# Reading the Interface of an Antibody Fv Against a Bacterial Signal Peptidase

The target is an S26 family signal peptidase from *Thiolapillus* sp., possibly just one domain of it.

Target sequence: MPWTAFLYSKKPFRDDLHYGDLVVFRSQGLEPIFKDGSLLTKFAAGLPGDKVEIRNDRAYVNGVYWDRLWGLTYLHEPPGSYDRSFVIKDDEILTLSVNAGSYDGRYWGPLKKDRIVGYAKAIF

The starting binder is an antibody Fv, with each chain numbered sequentially as shown: VH: EVQLVESGGALVQPGRSLRLSCAASGFTSDLESYHWVRQAPGKGLEWVSGILVINGLIGYADSVKGRFTISRDNAKNSLYLQVNSLRAEDTALYYCVKIVWEIDVDIDDQKKHDYWGQGTLVTVSS VL: DIVMTQFPLSLPVTPGEPASISCRSSQSLLDDNGANLLDWYLQKPGQSPQLLIYLASNRASGVPDRFSGSGSGTDFTLKISRVEAEDVGVYYCMQSYNGSTFGQGTRLEIK

Predicted starting complex, target first:
Amino acid sequence: MPWTAFLYSKKPFRDDLHYGDLVVFRSQGLEPIFKDGSLLTKFAAGLPGDKVEIRNDRAYVNGVYWDRLWGLTYLHEPPGSYDRSFVIKDDEILTLSVNAGSYDGRYWGPLKKDRIVGYAKAIF
Amino acid sequence: EVQLVESGGALVQPGRSLRLSCAASGFTSDLESYHWVRQAPGKGLEWVSGILVINGLIGYADSVKGRFTISRDNAKNSLYLQVNSLRAEDTALYYCVKIVWEIDVDIDDQKKHDYWGQGTLVTVSS
Amino acid sequence: DIVMTQFPLSLPVTPGEPASISCRSSQSLLDDNGANLLDWYLQKPGQSPQLLIYLASNRASGVPDRFSGSGSGTDFTLKISRVEAEDVGVYYCMQSYNGSTFGQGTRLEIK
């Protein structure tokens, strides 16, 4: 089904997040790419207990390939700079976007759940 | 400045295929979607298909499911519609449409923006 | 698909007079956040369509305040307080609750 609109839910923080939920949070420590306090919307691609791996500039969640880190040249970072692995903690999620140019959890790692200020609904 | 330029429309016989293209210019964000909307001559608007940028979700109108395939090349910012098994009722001007949701610093202040191309004409005639 | 029904289909008006267009959906467009997922578009002669109203009542950028939208659930109305010559064209409602579906259109003409 196509999704043409993004409506925020003003519901308080929840522990019942699911894969693909669209979360809204304010950027922090991501300047100059995002001005501090800017509202960002990404989807939950990793949940507590998931293994995240950046290997040779490619992102994997539980062994499933996601996409490359396409922004390294723009960020002035050499290949392999973000290569690492980690397991998402109980109070965290991994946020991603399908957009190739997305600056998201591939680079800055997991998001603390208490930073979520809302949830977006993809509607038609 | 956002511009959308469609191409690929033609006069074809029933049962044939075409590939429609839309070259999009301007900035991109995660809060956008791309659509094909068609309009038969002298008739109203019909949504055909759409794709969300943030998660890649795709949808089709029932009238085109199984025959049409939407796709997007994120690197080139190009939108495509593969139209197969064309029928006379698919005759229409096909618009490329970009929808952008703007969310300022206030979560309650959501704004919708639309951008339309000029359309590319598909004529299906025996 | 959700069926969108507009009426009237043809609306001749005298310049300076008000106009009202109705749109009814086959199911409620009210989502669980209290938003009505209904938009209005205008297609002027020879032009591509343009957004007028989104989420039932919000005017898009650049749309004059003589245009207003109202309604909830299944019944929606677009009003033009004083019709001007530049308002001629075809008006469509569109649901975005599940996929997108346009109404059949209402042609506004100057009498």

Every structure and every binding effect described here is computed, not measured, and may be wrong.

## CDR-H3, CDR-L1 and the edge of CDR-H2

What happens if two greasy CDR-H3 residues are reshaped while the light chain gains a charge? The first step combines VH I99L/I107F with VL N33D. In the parent sequence, I99 has no steady target contact, I107 lies loosely near target L39 and V117, and N33 makes only light contact around target L7 and K11. The trio is predicted to be tolerated, with no real change in rank, so the parent sequence stays as it is. D33 now forms salt bridges with target K11 and K121, as an acid near two lysines plausibly would, but VH H35 loses its contact with target T4, which may offset the gain.

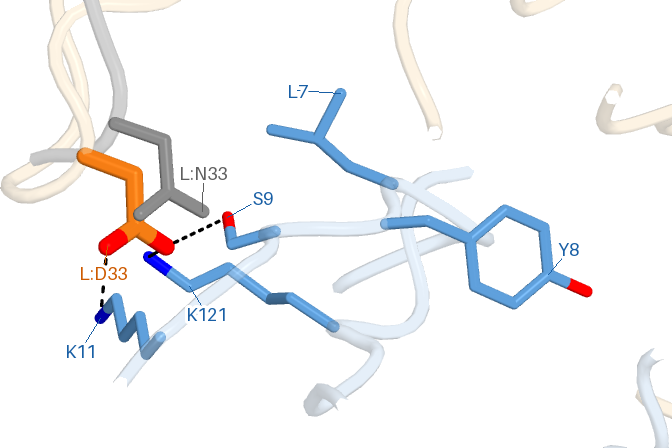
VL N33D near target L7, Y8, S9, K11 and K121, with the old side chain in gray, the new one in orange and the target's residues in blue. Throughout, dashed lines are the polar contacts of just the one model drawn; the description keeps to bonds found in a majority of the models.

Can the glycine at VH position 59 carry a branched, greasy side chain? G59I is tried alone; G59 only brushes target P2. The edit is predicted to be harmless, ranking level with the parent sequence, which is kept. I59 finds no steady partner on the target, so its added bulk probably has little to work with.

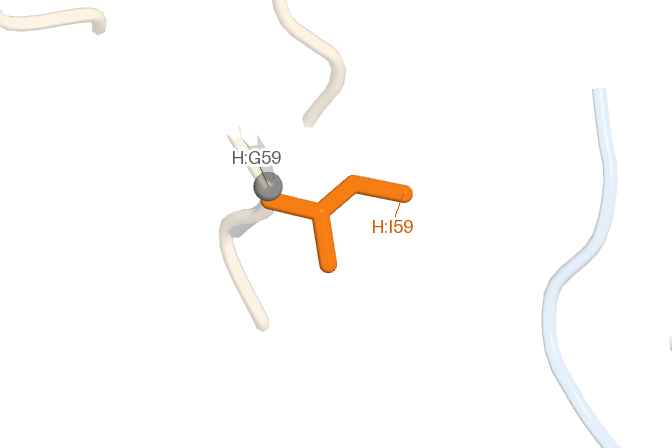
VH G59I, with the old binder laid onto the new pose and no target residue close enough to be drawn.

## The heavy-chain loops around K42 and W3

How much rests on the acid at VH position 30? This step joins D30S/I54L/D106E, all in VH. D30 holds a salt bridge with target K42 and a hydrogen bond to S97. I54 sits against target F6, L22, T41 and K42, while D106 lies lightly near L39. Together the edits are predicted to be strongly damaging, and the parent sequence is retained. The model offers no trustworthy arrangement for the new side chains, so their contacts can't be read. Serine has no charge to pair with K42, which may contribute, but the three edits are not separated.

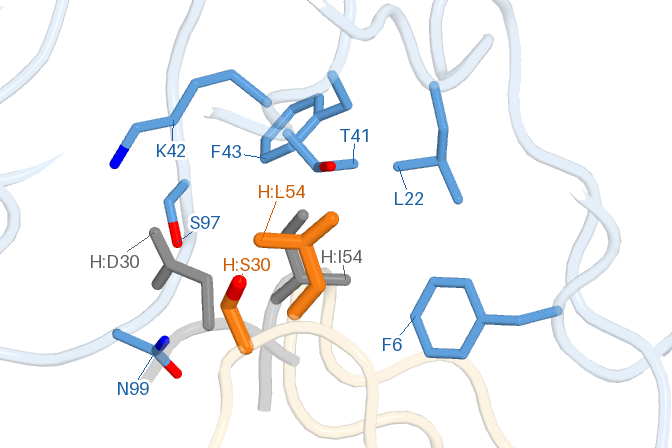
VH D30S and I54L near target F6, L22, T41, K42, F43, S97 and N99.

Does VH position 52 need the full length of leucine? L52V is tested with VH D109I and VL N33G. L52 packs against target W3, D109 has no steady contact, and N33 makes the same light contacts as before. The combination is inferior by the score, and the parent sequence remains. V52 only grazes target A5, and neighboring L57 also loses W3. A shorter side chain may reach less of this surface, though the other two edits could share the blame.

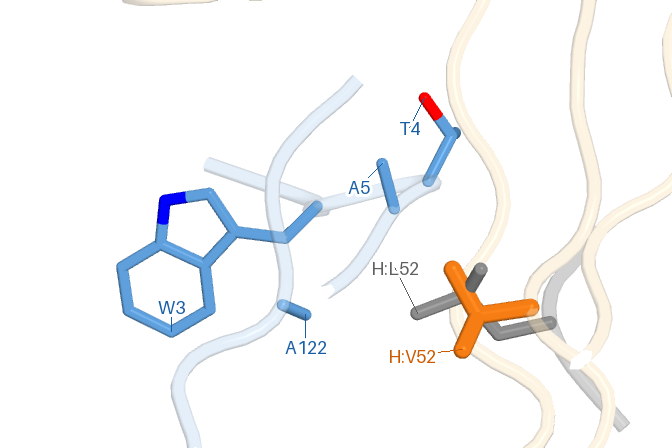
VH L52V near target W3, T4, A5 and A122.

## The F43 patch and the light chain's third loop

Would an aromatic ring suit VH position 55 better than an amide? N55Y comes with VH V97T and VL Y97W. N55 rests against target F43, whereas neither position 97 has a steady target contact. This set is expected to enhance affinity, and all three edits carry forward into the parent sequence. Y55 packs against target G20, L22, F43, A122 and F124, and its side chain hydrogen-bonds to the backbone of G20. A large aromatic side chain plausibly suits this mostly greasy patch, but the step can't assign the gain to Y55 alone.

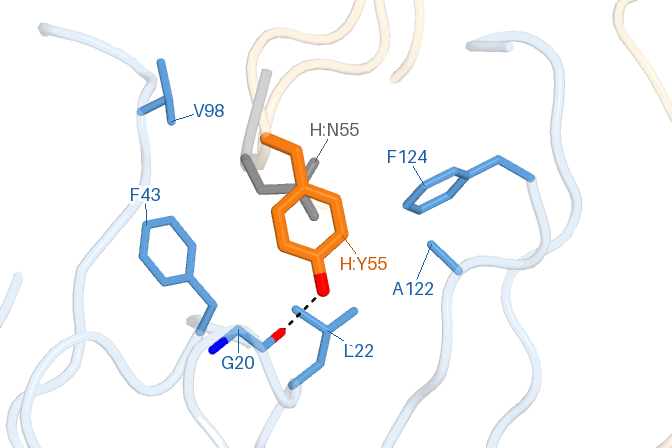
VH N55Y near target G20, L22, F43, V98, A122 and F124.

What does a negative charge do in CDR-L3, beside the target's first residues? VL G99D is made alone, replacing a glycine that lightly touches target M1 and W3. Its predicted effect is positive, and D99 joins the parent sequence. D99 itself only grazes M1, so its direct contacts don't explain the gain. Elsewhere, VH H35 now packs on target P2, VH I103 on V24 and VH W116 on W3, which suggests that the edit helps indirectly.

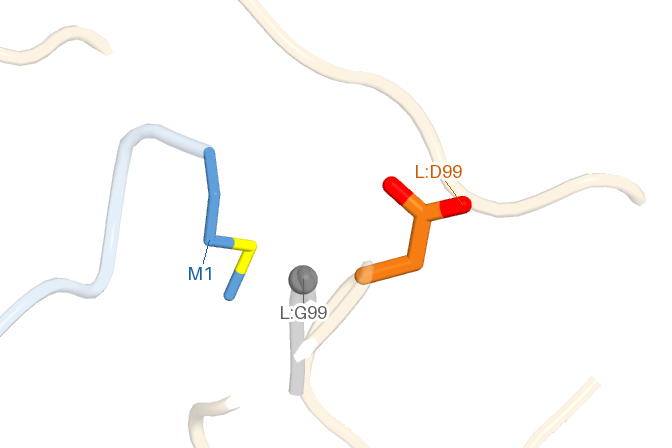
VL G99D near target M1.

Could more bulk in the light chain fill the space around target L7 and W3? The next step is VL A35M/W97F/S100F. A35 packs on target L7, W97 grazes M1, and S100 packs on W3. The result is far inferior by the score, and the edits are dropped. M35 keeps L7 and adds I123, but F100 moves from W3 to T4, and the heavy chain's H35, V37 and W47 lose contacts with P2 or W3. Added size may disturb the packing between the chains and the target, though no single edit is isolated.

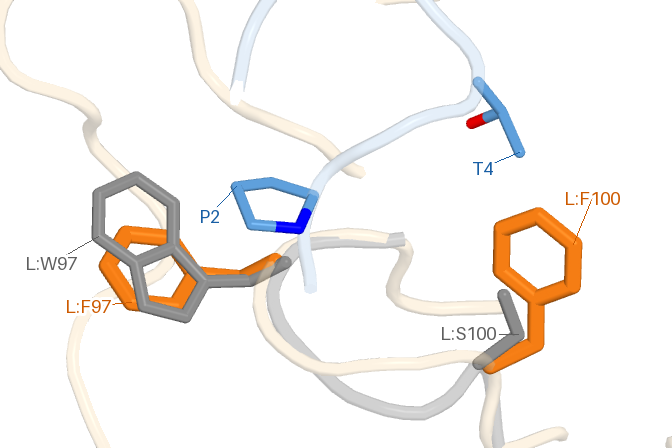
VL W97F and S100F near target P2 and T4, with the old binder laid onto the new pose.

## CDR-L1 at L7 and CDR-H2 at F124

Is there room for a large ring at VL position 35? A35W answers this alone, starting from an alanine packed on target L7. The edit is predicted to be severely harmful, and the parent sequence keeps A35. W35 still packs on L7 and gains no other target partner, while VH H35 and V37 lose their contacts with W3. The likeliest reason is size: the ring seems to cost contacts elsewhere without earning new ones of its own.

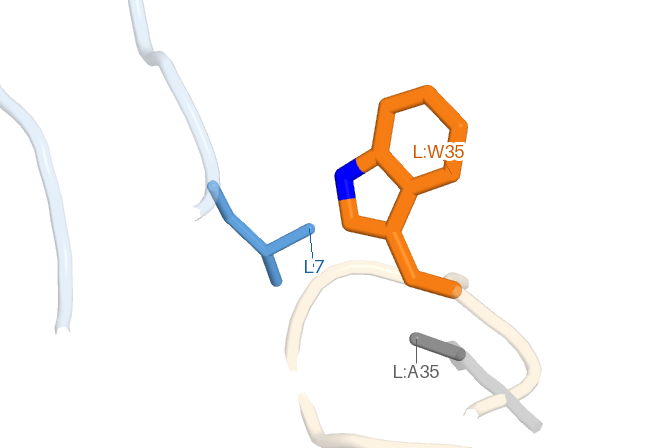
VL A35W near target L7.

Can an acid replace a greasy side chain at VH position 57? L57E is also made alone; L57 packs on target F124. It is expected to reduce affinity greatly, so L57 stays. E57's side chain hydrogen-bonds to the backbone of target M1, but the packing on F124 is gone, as are VH W47's contact with P2 and W116's with W3. One new polar contact probably doesn't repay a charge placed where a greasy residue was packed.

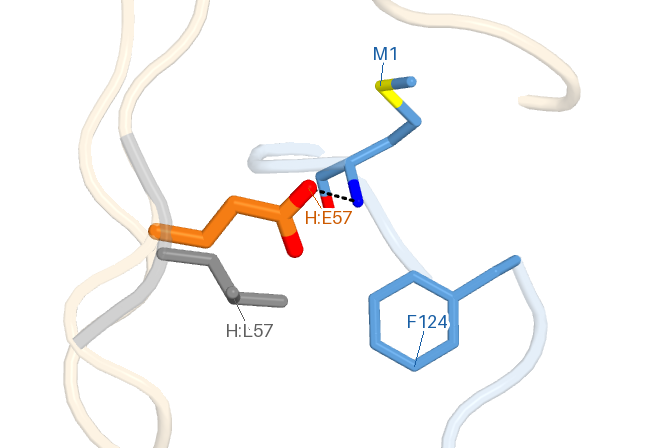
VH L57E near target M1 and F124.

## The K10 and N99 contacts

What if VH gives up its acid opposite target K10? D108A is combined with VH G50T/I51D. D108 forms a salt bridge with K10, while G50 and I51 lie only lightly against P2. The predicted effect is strongly negative, and none of the edits is kept. No reliable placement emerges for the new residues. Alanine can't replace the charge pairing with K10, a plausible part of the loss, but G50T and I51D may matter as much.

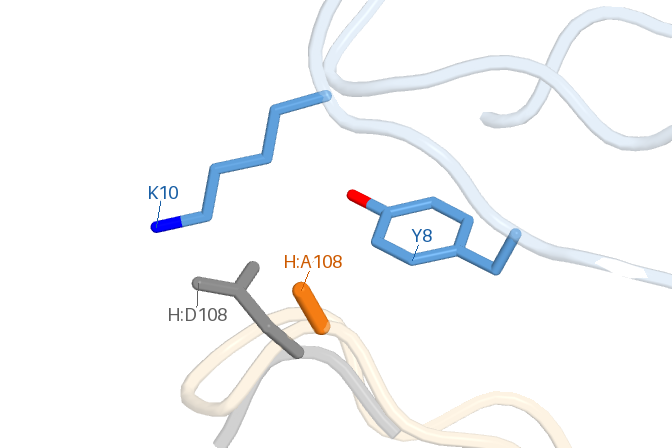
VH D108A near target Y8 and K10.

Does a longer side chain help at VH position 53 when two light-chain acids are removed? This step is VH V53L with VL D31A/D39S. V53 packs on target N99, D31 packs on I123, and D39 makes slight contact with W3. The combination is predicted to be highly damaging, and the parent sequence is unchanged. L53 still packs on N99, but A31 loses I123 and S39 has no steady contact. VH L52 also loses P2 and F124. The contacts don't show which edit is responsible.

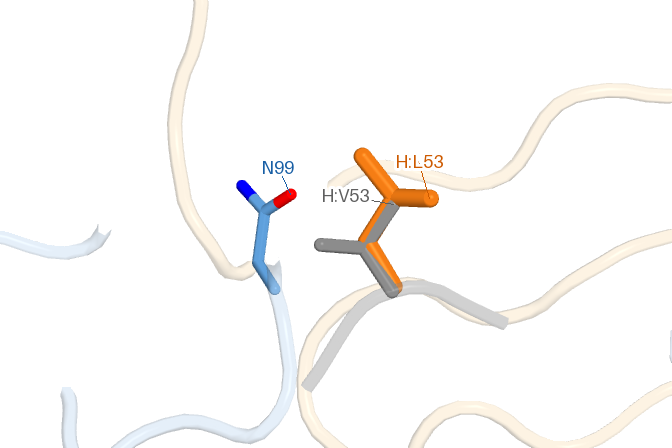
VH V53L near target N99.

## CDR-H2 and the light chain together

What becomes of the interface if Y55 and D99 revert while VL position 33 gains an acid? The step is VH Y55N with VL N33D/D99G. Y55 packs on target L22, F43, A122 and F124; N33 packs on L7; D99 grazes M1. By the score, this version is far inferior, and the parent sequence stands. D33 again forms salt bridges with target K11 and K121, but N55 merely grazes V98 and the whole pose shifts. Losing the broad aromatic contact is a likely contributor, though not an isolated one.

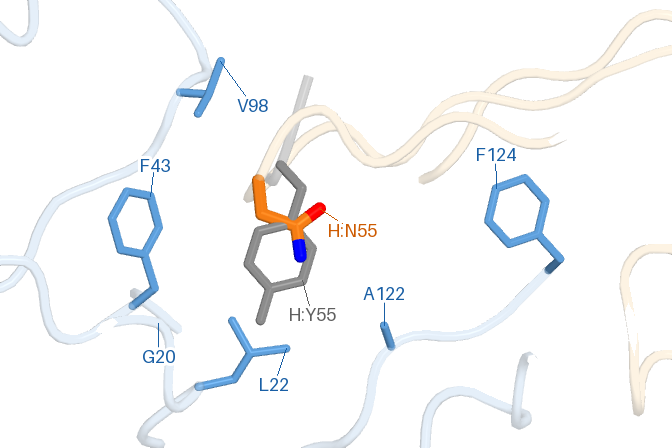
VH Y55N near target G20, L22, F43, V98, A122 and F124.

Can a greasy residue take over from D99? VL D99L is joined by VL N33D and VH K112S. D99 and K112 touch target M1 and W3 only lightly, and N33 packs on L7. The trio is predicted to be very harmful and isn't carried forward. L99 packs on W3 and shares a backbone-to-backbone hydrogen bond with M1, while D33 forms a salt bridge with K121. Yet the pose shifts, and VH H35, V37 and W47 lose contacts with P2 or W3. Those losses may outweigh the local gains.

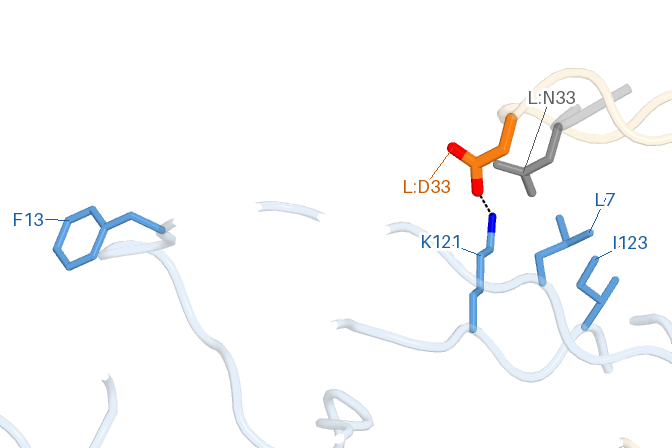
VL N33D near target L7, F13, K121 and I123.

## CDR-H2 beside P2

Would leucine make more of VH position 59? G59L is made alone, from a glycine that barely meets target P2. It is predicted to be damaging, though not among the most severe losses, and G59 remains. L59 does pack on target M1 and P2, but L52 loses P2, V53 loses N99 and I54 loses T41. The new bulk may gain its contacts at its neighbors' expense.

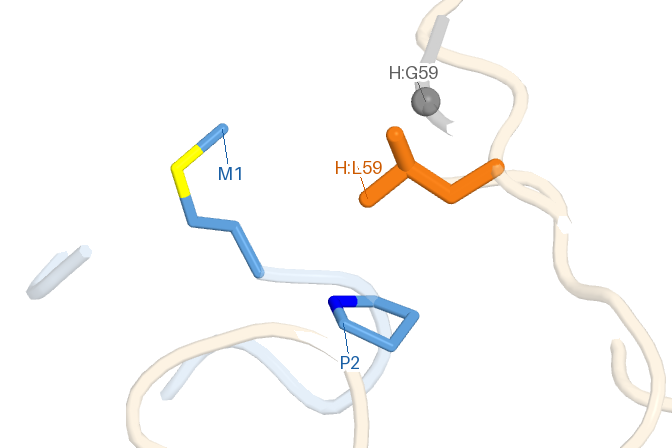
VH G59L near target M1 and P2.

## The best design

The best design carries VH N55Y/V97T and VL Y97W/G99D, and is predicted to be far superior to the starting binder.

Final sequence: VH: EVQLVESGGALVQPGRSLRLSCAASGFTSDLESYHWVRQAPGKGLEWVSGILVIYGLIGYADSVKGRFTISRDNAKNSLYLQVNSLRAEDTALYYCTKIVWEIDVDIDDQKKHDYWGQGTLVTVSS VL: DIVMTQFPLSLPVTPGEPASISCRSSQSLLDDNGANLLDWYLQKPGQSPQLLIYLASNRASGVPDRFSGSGSGTDFTLKISRVEAEDVGVYYCMQSWNDSTFGQGTRLEIK

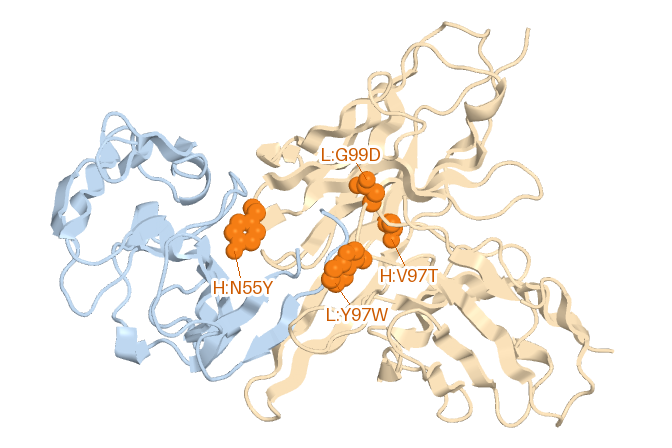
The whole final complex, with the target in pale blue, the binder in pale orange and the side chains that differ from the start as orange spheres.

## What this target wants from a binder

The predictions favor a greasy heavy-chain surface with a few well-placed charges. At VH position 57, a greasy side chain beside target F124 is preferred over an acid, a lesson from a single edit. Leucine at position 52 and isoleucine at 54 also cover greasy target surface, but their replacements were tested only in company. An aromatic at position 55 appears to suit the patch around L22, F43, A122 and F124, again with shared credit.

Acids at VH positions 30 and 108 pair with target K42 and K10, and are best kept, although neither was tested alone. More charge pairing isn't automatically better: VL N33D meets target lysines in every version tried, yet never comes with a predicted gain.

Target P2 and W3 form a hub for both chains, touched by VH H35, V37 and W47 and by VL S96 and S100, among others. Edits that disturb this hub often fare badly. VL position 35 favors a small residue, since tryptophan alone is severely harmful there. VL position 99 favors aspartate over glycine, for reasons the contacts leave unclear. At VH position 59, glycine is the safer choice: isoleucine was neutral in the starting design, but leucine was damaging in the later one. Above all, avoid bulk that wins a local contact by loosening its neighbors.